An exposed phenylalanine, on a helix near the start of the chain, was the most distinctive residue of the site on this target, a glutaredoxin domain-containing protein from Pentapetalae. Nearby, glycine-containing loops left backbone open to hydrogen bonding. The binder was a 120-residue nanobody. All structures and binding outcomes described here were computed predictions, and none came from an assay.

Target sequence: MDRVKNMVFERPVVVFSKSSCILSHTVKSLFNDFGVNPTIYELDEIARGREIEQALSVLGCSTLPTVFIGGELVGGANEIMSLQLKSDLKPMLIRAGALWLDLFSIQNVQCGMAQ

Starting nanobody: EVQLLESGGGEVQPGGSLRLSCAASGFTDDFSIMSWYRQAPGKQREWVSVIYASGRTAYAESVKGRFTISRDNAKNTLYLQMSSLRAEDTAVYYCAKKVYLEGLRFEEYWGQGTLVTVKP

This is the structural model for those sequences.
């Protein structure tokens, strides 16, 4: 339980996923369109992934992907897309320090990744 | 009891510098997300800067390159070093601390604020 809290308090955007999860690709693509680089934990590829998955289940998160922004649980792909449709996702990303509003964000949506 | 206590505000000339402090007491957590916000007269409170448990920082565009957030864990104190101050930086500055509770809930604690005035 404390491990999950520490993980989500260390980075602006944290996604728990599995490498086979199709919905995780949708979430990753949306963040990349904003120019945001989420921290992604592929629970099937990390040594303590099962322990982390159990901790998420105890915290009420039994489905993947599970997304945290600024230390706050947002939910899965549906919740992210709902926030985007309501125009609430961008303000959340800004106050988490994950999004640069100006030229960088617009340019990254076109290119997918700034280098 | 938990408390956030800001200090270091005052009057300064344009181009000047100030260092704000936020002393945290009574908290039982080892680390957290801490932030600075500000509220100018007649305006909504706005985010200024954040520091994560990892030490990662981020800044509002309007303060990048001029403000530096830092934290001293041994003193349980958050800092905001402000330089190249402008009239638009005049505001009450608030410290905020986000602490996780059970069940994926968090609580956000706020200080009382410290006034920064940049005179033209």
């Amino acid at each position: 339980m404390d491990r999950v809290k520490n993980m989500v308090f260390e980075r602006p955007v944290v996604v728990f996923s599995k490498s086979s999860c199709i919905l995780s690709h949708t979430v990753k693509s949306l963040f990349n369109d904003f120019g945001v680089n989420p921290t992604i934990y592929e629970l099937d590829e990390i040594a303590r992934g099962r322990e982390i998955e159990q901790a998420l289940s105890v915290l009420g998160c039994s489905t993947l992907p599970t997304v945290f922004i600024g230390g706050e649980l947002v939910g899965g792909a549906n919740e992210i897309m709902s926030l985007q449709l309501k125009s609430d996702l961008k303000p959340m990303l800004i106050r988490a320090g994950a999004l640069w509003l100006d030229l960088f964000s617009i340019q990254n949506v076109q290119c997918g990744m700034a280098q | 009891e938990v408390q956030l206590l800001e200090s270091g505000g005052g009057e300064v000339q344009p181009g000047g510098s100030l260092r704000l402090s936020c002393a945290a007491s009574g908290f039982t957590d080892d680390f957290s997300i801490m932030s600075w916000y500000r509220q100018a007269p007649g305006k909504q409170r706005e985010w200024v800067s954040v520091i994560y448990a990892s030490g990662r920082t981020a800044y509002a565009e309007s303060v990048k390159g001029r403000f530096t957030i830092s934290r001293d864990n041994a003193k349980n104190t958050l800092y905001l070093q402000m330089s190249s101050l402008r009239a638009e930086d005049t505001a009450v500055y608030y410290c905020a601390k986000k602490v996780y509770l059970e069940g994926l809930r968090f609580e956000e604690y706020w200080g009382q604020g410290t006034l920064v005035t940049v005179k033209p």

Numbering ran sequentially along each chain, not by an antibody scheme. At the start, the binder's I33, A53 and Y100, from CDR1, CDR2 and CDR3 respectively, gathered around that phenylalanine, target F9. Framework W47 lay against target I94, R95 and G97. Each round edited the best design so far.

## Round 1: K98V

Binder K98, in CDR3, donated a hydrogen bond to the backbone of target G70. The K98V variant was predicted to bind the target worse than the starting design, and it was set aside. It had no reliable modelled pose. Valine's short hydrocarbon side chain could not supply that hydrogen bond, a plausible cause of the loss.

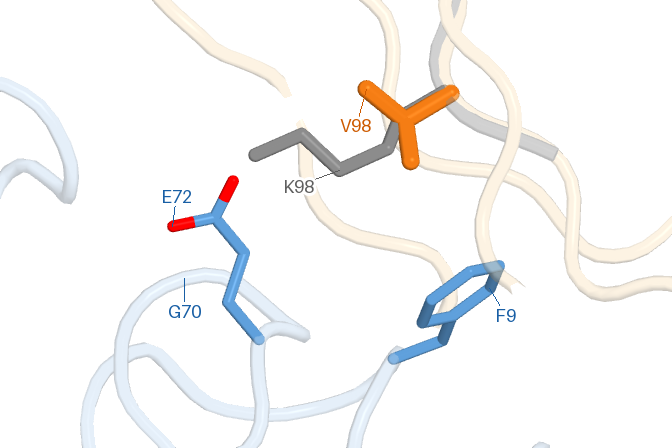
K98V laid onto the earlier design's pose, with the old side chain in gray, the new one in orange and target F9, G70 and E72 in blue. Here and below, any dashes link polar atoms that lie close in one sampled model; the discussion ignores those that don't recur across predictions.

## Round 2: Y100I

Binder Y100, in CDR3, rested against target K5 and F9 and hydrogen-bonded to the backbone of G71. When binding was examined for Y100I, the computed result was a loss relative to the starting design. The variant could not be placed with confidence and was dropped. Either the missing hydroxyl or the shape of isoleucine, branched next to the backbone, might have been responsible.

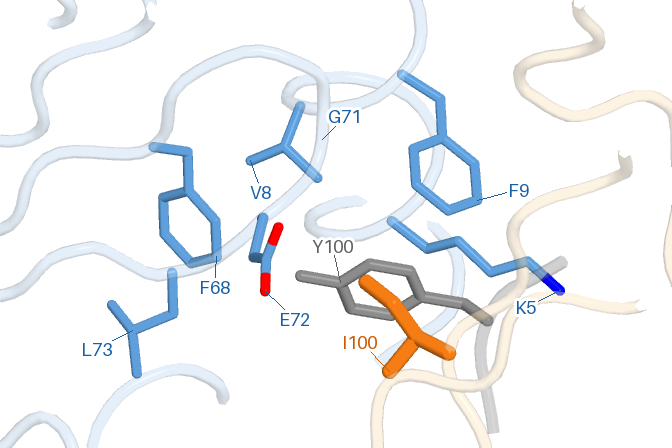
Y100I with target K5, V8, F9, F68 and G71 to L73.

## Round 3: Y100L

Leucine replaced the same tyrosine, beside target K5, F9 and G71. Introducing Y100L left predicted affinity about the same, and the starting design stayed in place.

L100 still touched K5 and F9 but made no hydrogen bond to G71. That bond therefore seemed dispensable, and isoleucine had more likely suffered from its shape, since leucine branches one carbon farther out.

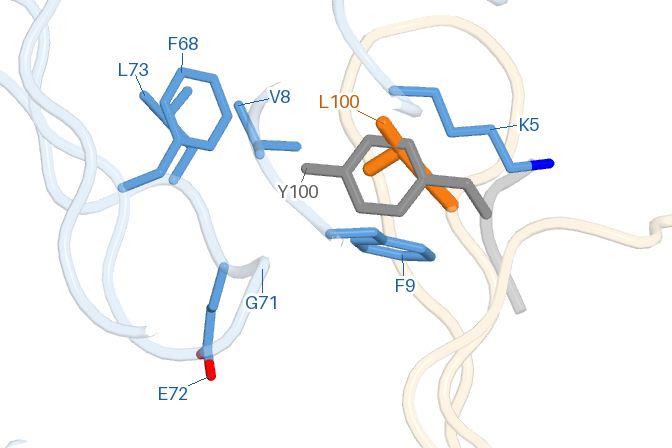
Y100L with target K5, V8, F9, F68 and G71 to L73.

## Round 4: F106I

Binder F106, in CDR3, lay against E72 on a target strand. Taken alone, the F106I variant was expected to bind more tightly than the starting design, and it became the best design so far.

I106 also lay against E72, so the contacts did not explain the gain. A smaller aliphatic group may have fitted alongside the glutamate's methylene groups more easily than a rigid ring.

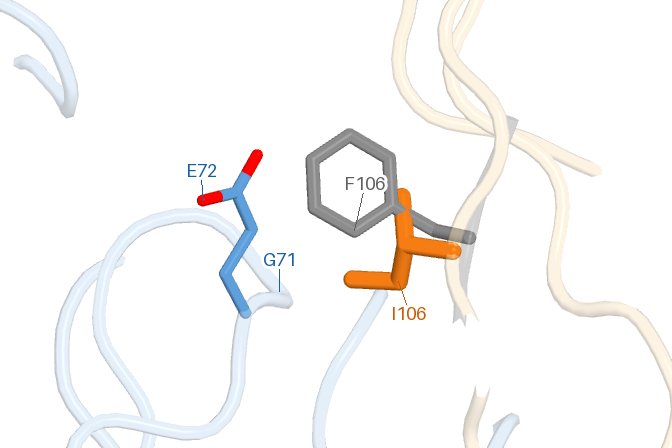
F106I beside target G71 and E72.

## Round 5: Y52I + A53M

In CDR2, binder Y52 touched target E10, R11, P12 and G70 and hydrogen-bonded to the backbone of A96. Binder A53 sat against target F9, with a hydrogen bond between their backbones. In the Y52I + A53M variant, the modelled interaction was greatly weakened, and neither edit was kept.

No dependable pose emerged. Removing the tyrosine or crowding F9 with methionine could each have hurt, and this round could not separate them.

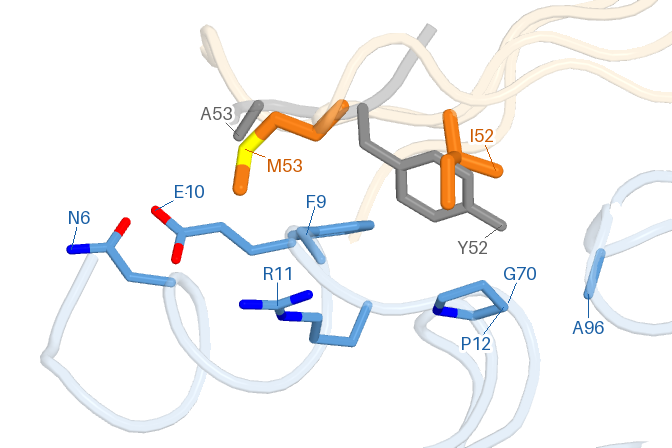
Y52I + A53M with target N6, F9 to P12, G70 and A96.

## Round 6: I33L

Binder I33, in CDR1, pressed against target F9. Compared with the best design so far, I33L was judged worse in predicted binding, so isoleucine stayed.

L33 reached both F9 and G70. Binder Y52 and K98 also gained contact with F9, while W47 lost target G97. The added contacts brought no benefit, perhaps because leucine changed how the binder sat around the target's ring.

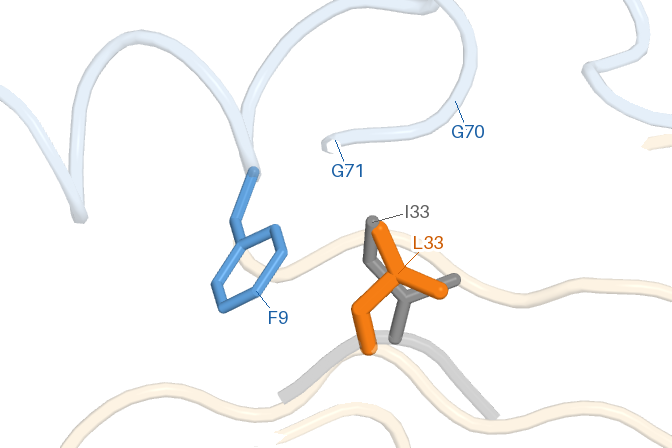
I33L beside target F9, G70 and G71.

## Round 7: F31L + A53P

Binder F31, in CDR1, only grazed target F9 at this stage, while A53 in CDR2 touched F9 and bonded to its backbone. The F31L + A53P variant was predicted to bind better, and both edits were carried forward with I106.

L31 settled against target K5 and N6. P53 kept the F9 contact but lost the hydrogen bond, consistent with proline's lack of a backbone NH. Binder W47 gained a hydrogen bond to the backbone of target R95, and Y52 lost contact with target E10, R11 and G70. Leucine may have suited the helix surface, or proline may have stiffened CDR2, but neither was tested alone.

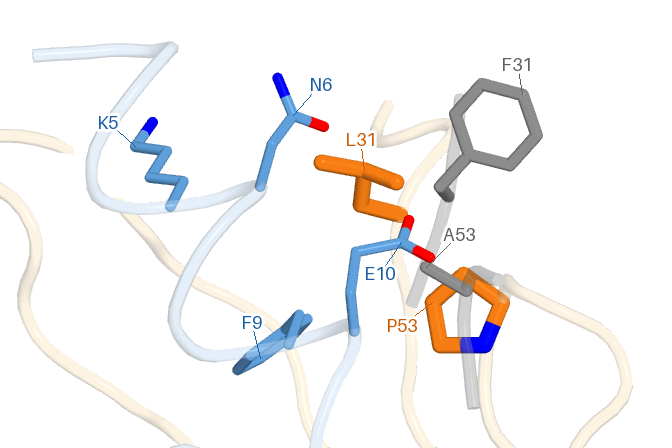
F31L + A53P with target K5, N6, F9 and E10.

## Round 8: I33M

Binder I33 still leaned on target F9. Binding was examined for I33M, and the prediction was a large loss relative to the best design so far.

The variant had no trustworthy pose and was discarded. Leucine and methionine had both fallen short, suggesting that hydrophobicity was insufficient and that isoleucine's compact, branched shape mattered here.

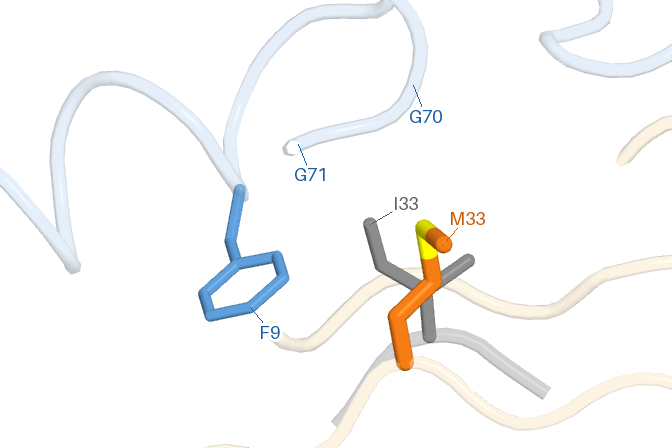
I33M beside target F9, G70 and G71.

## Round 9: Y52W

Binder Y52 now lay against target P12 and A96, still bonded to the A96 backbone. Introducing Y52W sharply lowered predicted affinity, and tyrosine was retained.

The binder's placement became uncertain. Tryptophan preserved aromatic character, but it was probably too bulky for this space and had no hydroxyl to reproduce the bond.

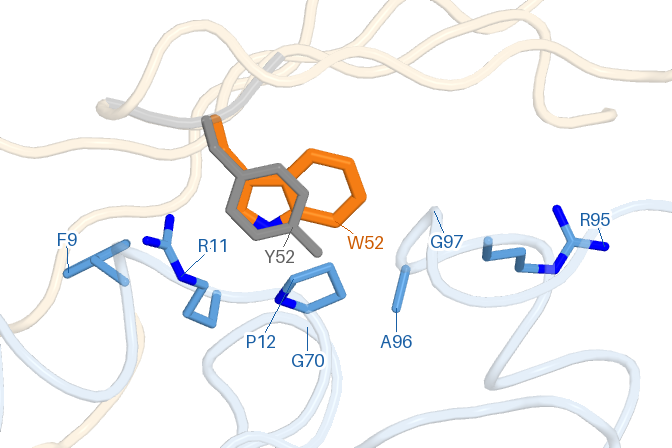
Y52W with target F9, R11, P12, G70 and R95 to G97.

## Round 10: V50S

Binder V50, in CDR2, only brushed target R95, A96 and G97. On its own, V50S was expected to bind far less tightly than the best design so far, and it was dropped.

No convincing pose was found. Despite its light contact, valine may have excluded water from the interface or supported the nearby binder residues W47 and Y52, tasks poorly suited to a small polar serine.

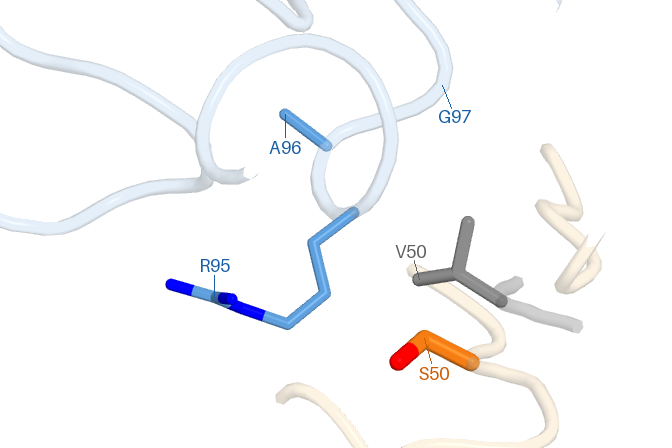
V50S near target R95, A96 and G97.

## Round 11: V50N

Asparagine replaced the same valine, at the fringe of target R95 to G97. In the V50N variant, the computed interaction was much weakened, so valine remained.

Again the pose was unresolved. Asparagine was larger than serine but also polar, which supported the inference that this position needed a nonpolar side chain.

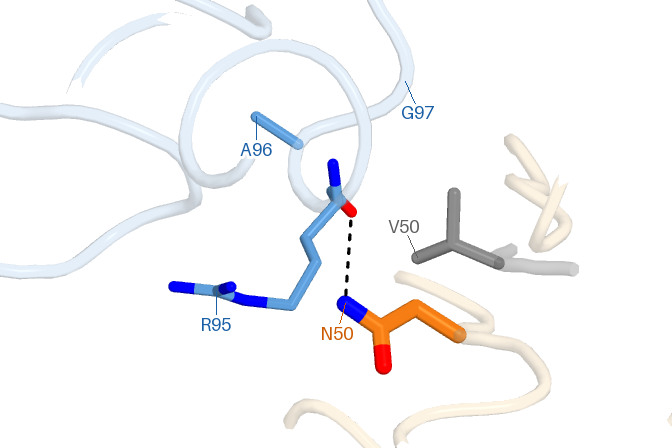
V50N near target R95, A96 and G97.

## Round 12: I106L

Binder I106 by now touched target F9 as well as E72. Set against the best design so far, I106L was judged better in predicted binding and was carried forward with L31 and P53.

L106 kept the same partners, and binder Y100 lost a contact with target V8, so the contacts offered no clear explanation. The order of leucine over isoleucine over phenylalanine suggested a fine preference of shape among nonpolar groups.

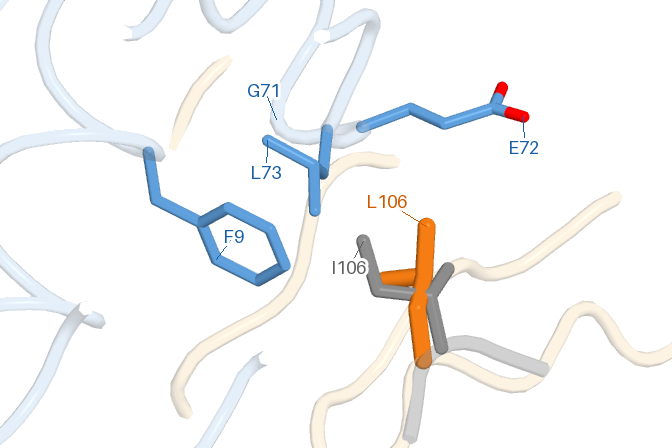
I106L with target F9, G71, E72 and L73.

## Round 13: S54E

Binder S54, in CDR2, made only glancing contact with target E10. The S54E variant was predicted to bind worse and was not kept.

E54 lay against E10, bringing negative charges together, a likely penalty. Binder Y52 traded target P12 for G70 and moved its hydrogen bond from the A96 backbone to that of R95. Binder R56 bonded to the A96 backbone and no longer sat near the like charge of target R11, but that apparently did not compensate.

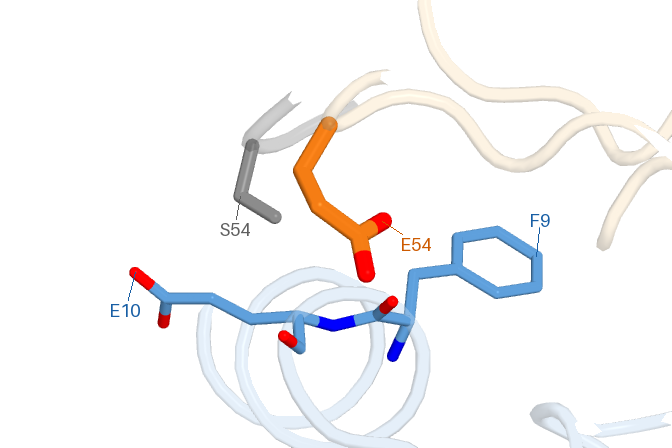
S54E beside target F9 and E10.

## Round 14: I33L + L104I

Binder I33 touched target F9, while L104 in CDR3 nestled against target M1, K5 and L59. Examination of I33L + L104I gave a predicted loss of binding relative to the best design so far, and both edits were dropped.

L33 again reached F9 and G70, I104 merely skimmed M1, V58 and L59, and binder K98 lost its bond to G70. Looser packing at 104 may have contributed, but I33L had already been unfavorable alone.

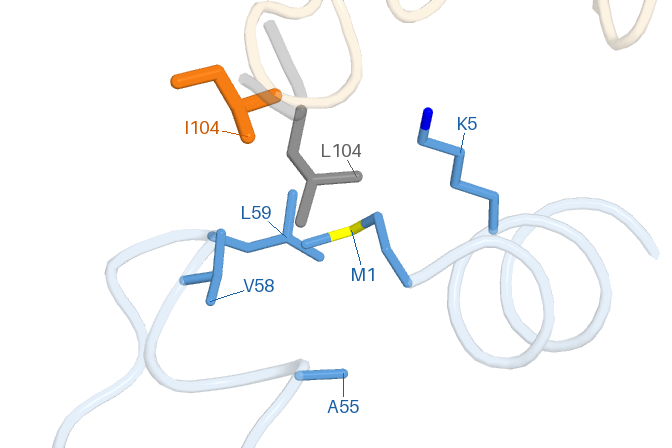
L104I with target M1, K5, A55, V58 and L59.

## Round 15: M34L

Binder M34, in CDR1, had no consistent contact with the target. Introducing M34L kept predicted affinity about level, and the best design so far was unchanged.

L34 made no lasting contact either. This side chain probably faced the nanobody's core, where a similar hydrophobic residue could substitute.

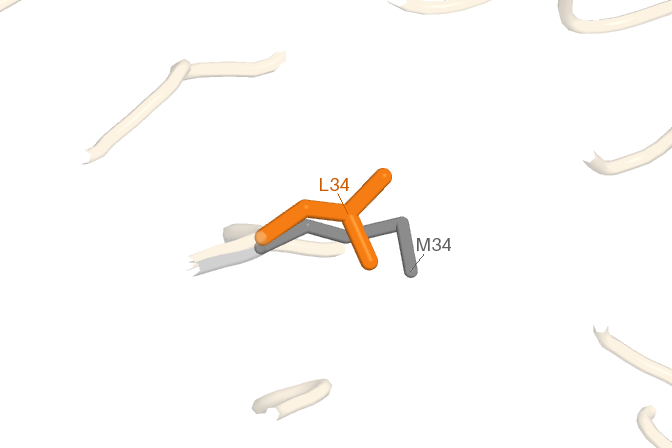
M34L, with no target residue close enough to be drawn.

## Round 16: Y52H

Binder Y52 contacted target P12 and A96 and bonded to the latter's backbone. Taken alone, Y52H was expected to bind less tightly than the best design so far, so tyrosine stayed.

The pose shifted, with H52 touching G70 and A96 and bonding to the R95 backbone. Binder K98 gained a salt bridge with target E72, binder A58 moved from G97 to R95, and W47 lost target I94. The shorter ring probably could not reproduce tyrosine's reach in the earlier pose.

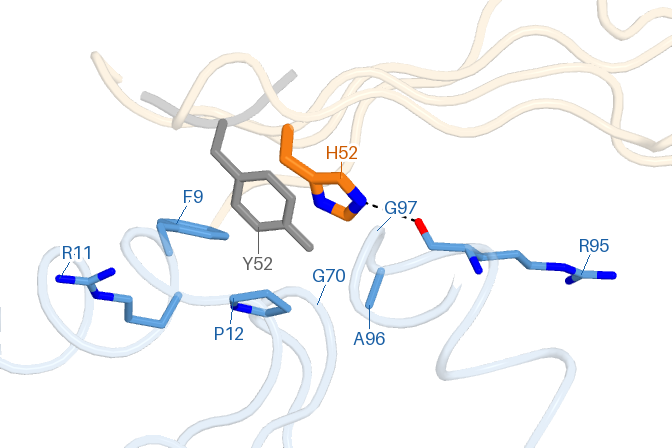
Y52H with target F9, R11, P12, G70 and R95 to G97.

## Round 17: D29L

Binder D29, in CDR1, had no steady partner on the target. In the D29L variant, the predicted interaction was severely weakened, and the edit was rejected.

No reliable pose remained, and direct contacts could not explain the loss. Aspartate may have helped maintain the shape of CDR1.

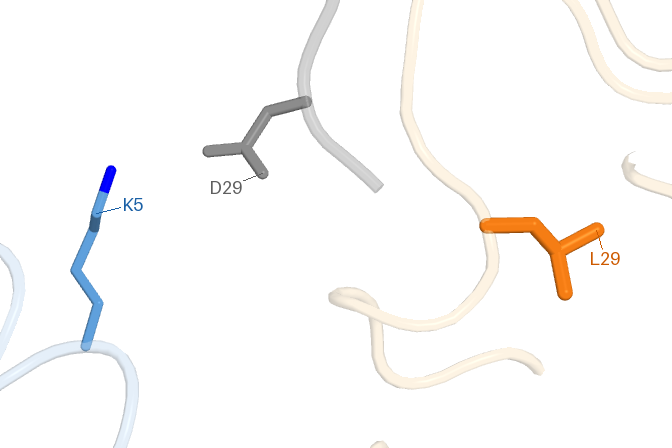
D29L laid onto the earlier design's pose, with target K5.

## The final design and the target's preferences

The overall best was the round 12 design, which differed from the start by F31L + A53P + F106L. Its predicted binding was far better than the start's, and its interface was modelled with moderate confidence.

Final nanobody: EVQLLESGGGEVQPGGSLRLSCAASGFTDDLSIMSWYRQAPGKQREWVSVIYPSGRTAYAESVKGRFTISRDNAKNTLYLQMSSLRAEDTAVYYCAKKVYLEGLRLEEYWGQGTLVTVKP

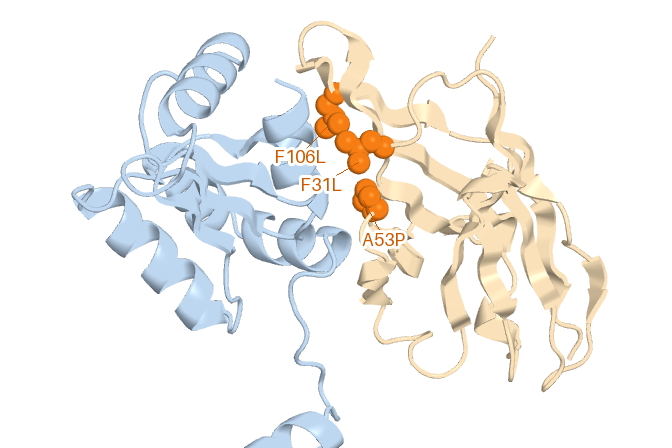
The final complex, with the target in pale blue, the binder in pale orange and side chains that differ from the start as orange spheres.

The predictions favored a closely fitted nonpolar rim around target F9, made of binder L31, I33, P53, Y100 and L106. Shape mattered: isoleucine did best at 33 and leucine at 106, while 100 accepted tyrosine or leucine but not isoleucine. L31 and P53 were supported only as a pair.

Beyond this rim, they favored binder Y52 and K98, whose side chains reached the target backbone at A96 and G70, and nonpolar valine at 50. Binder W47 against target I94 and R95, L104 against M1, K5 and L59, and K64 in a salt bridge with D102 also contributed contacts, though none was tested alone.

The changes to avoid in the binder, according to the predictions, were polar residues at 50, other rings at 52, leucine or methionine at 33, valine at 98, glutamate at 54 beside target E10, and leucine in place of D29.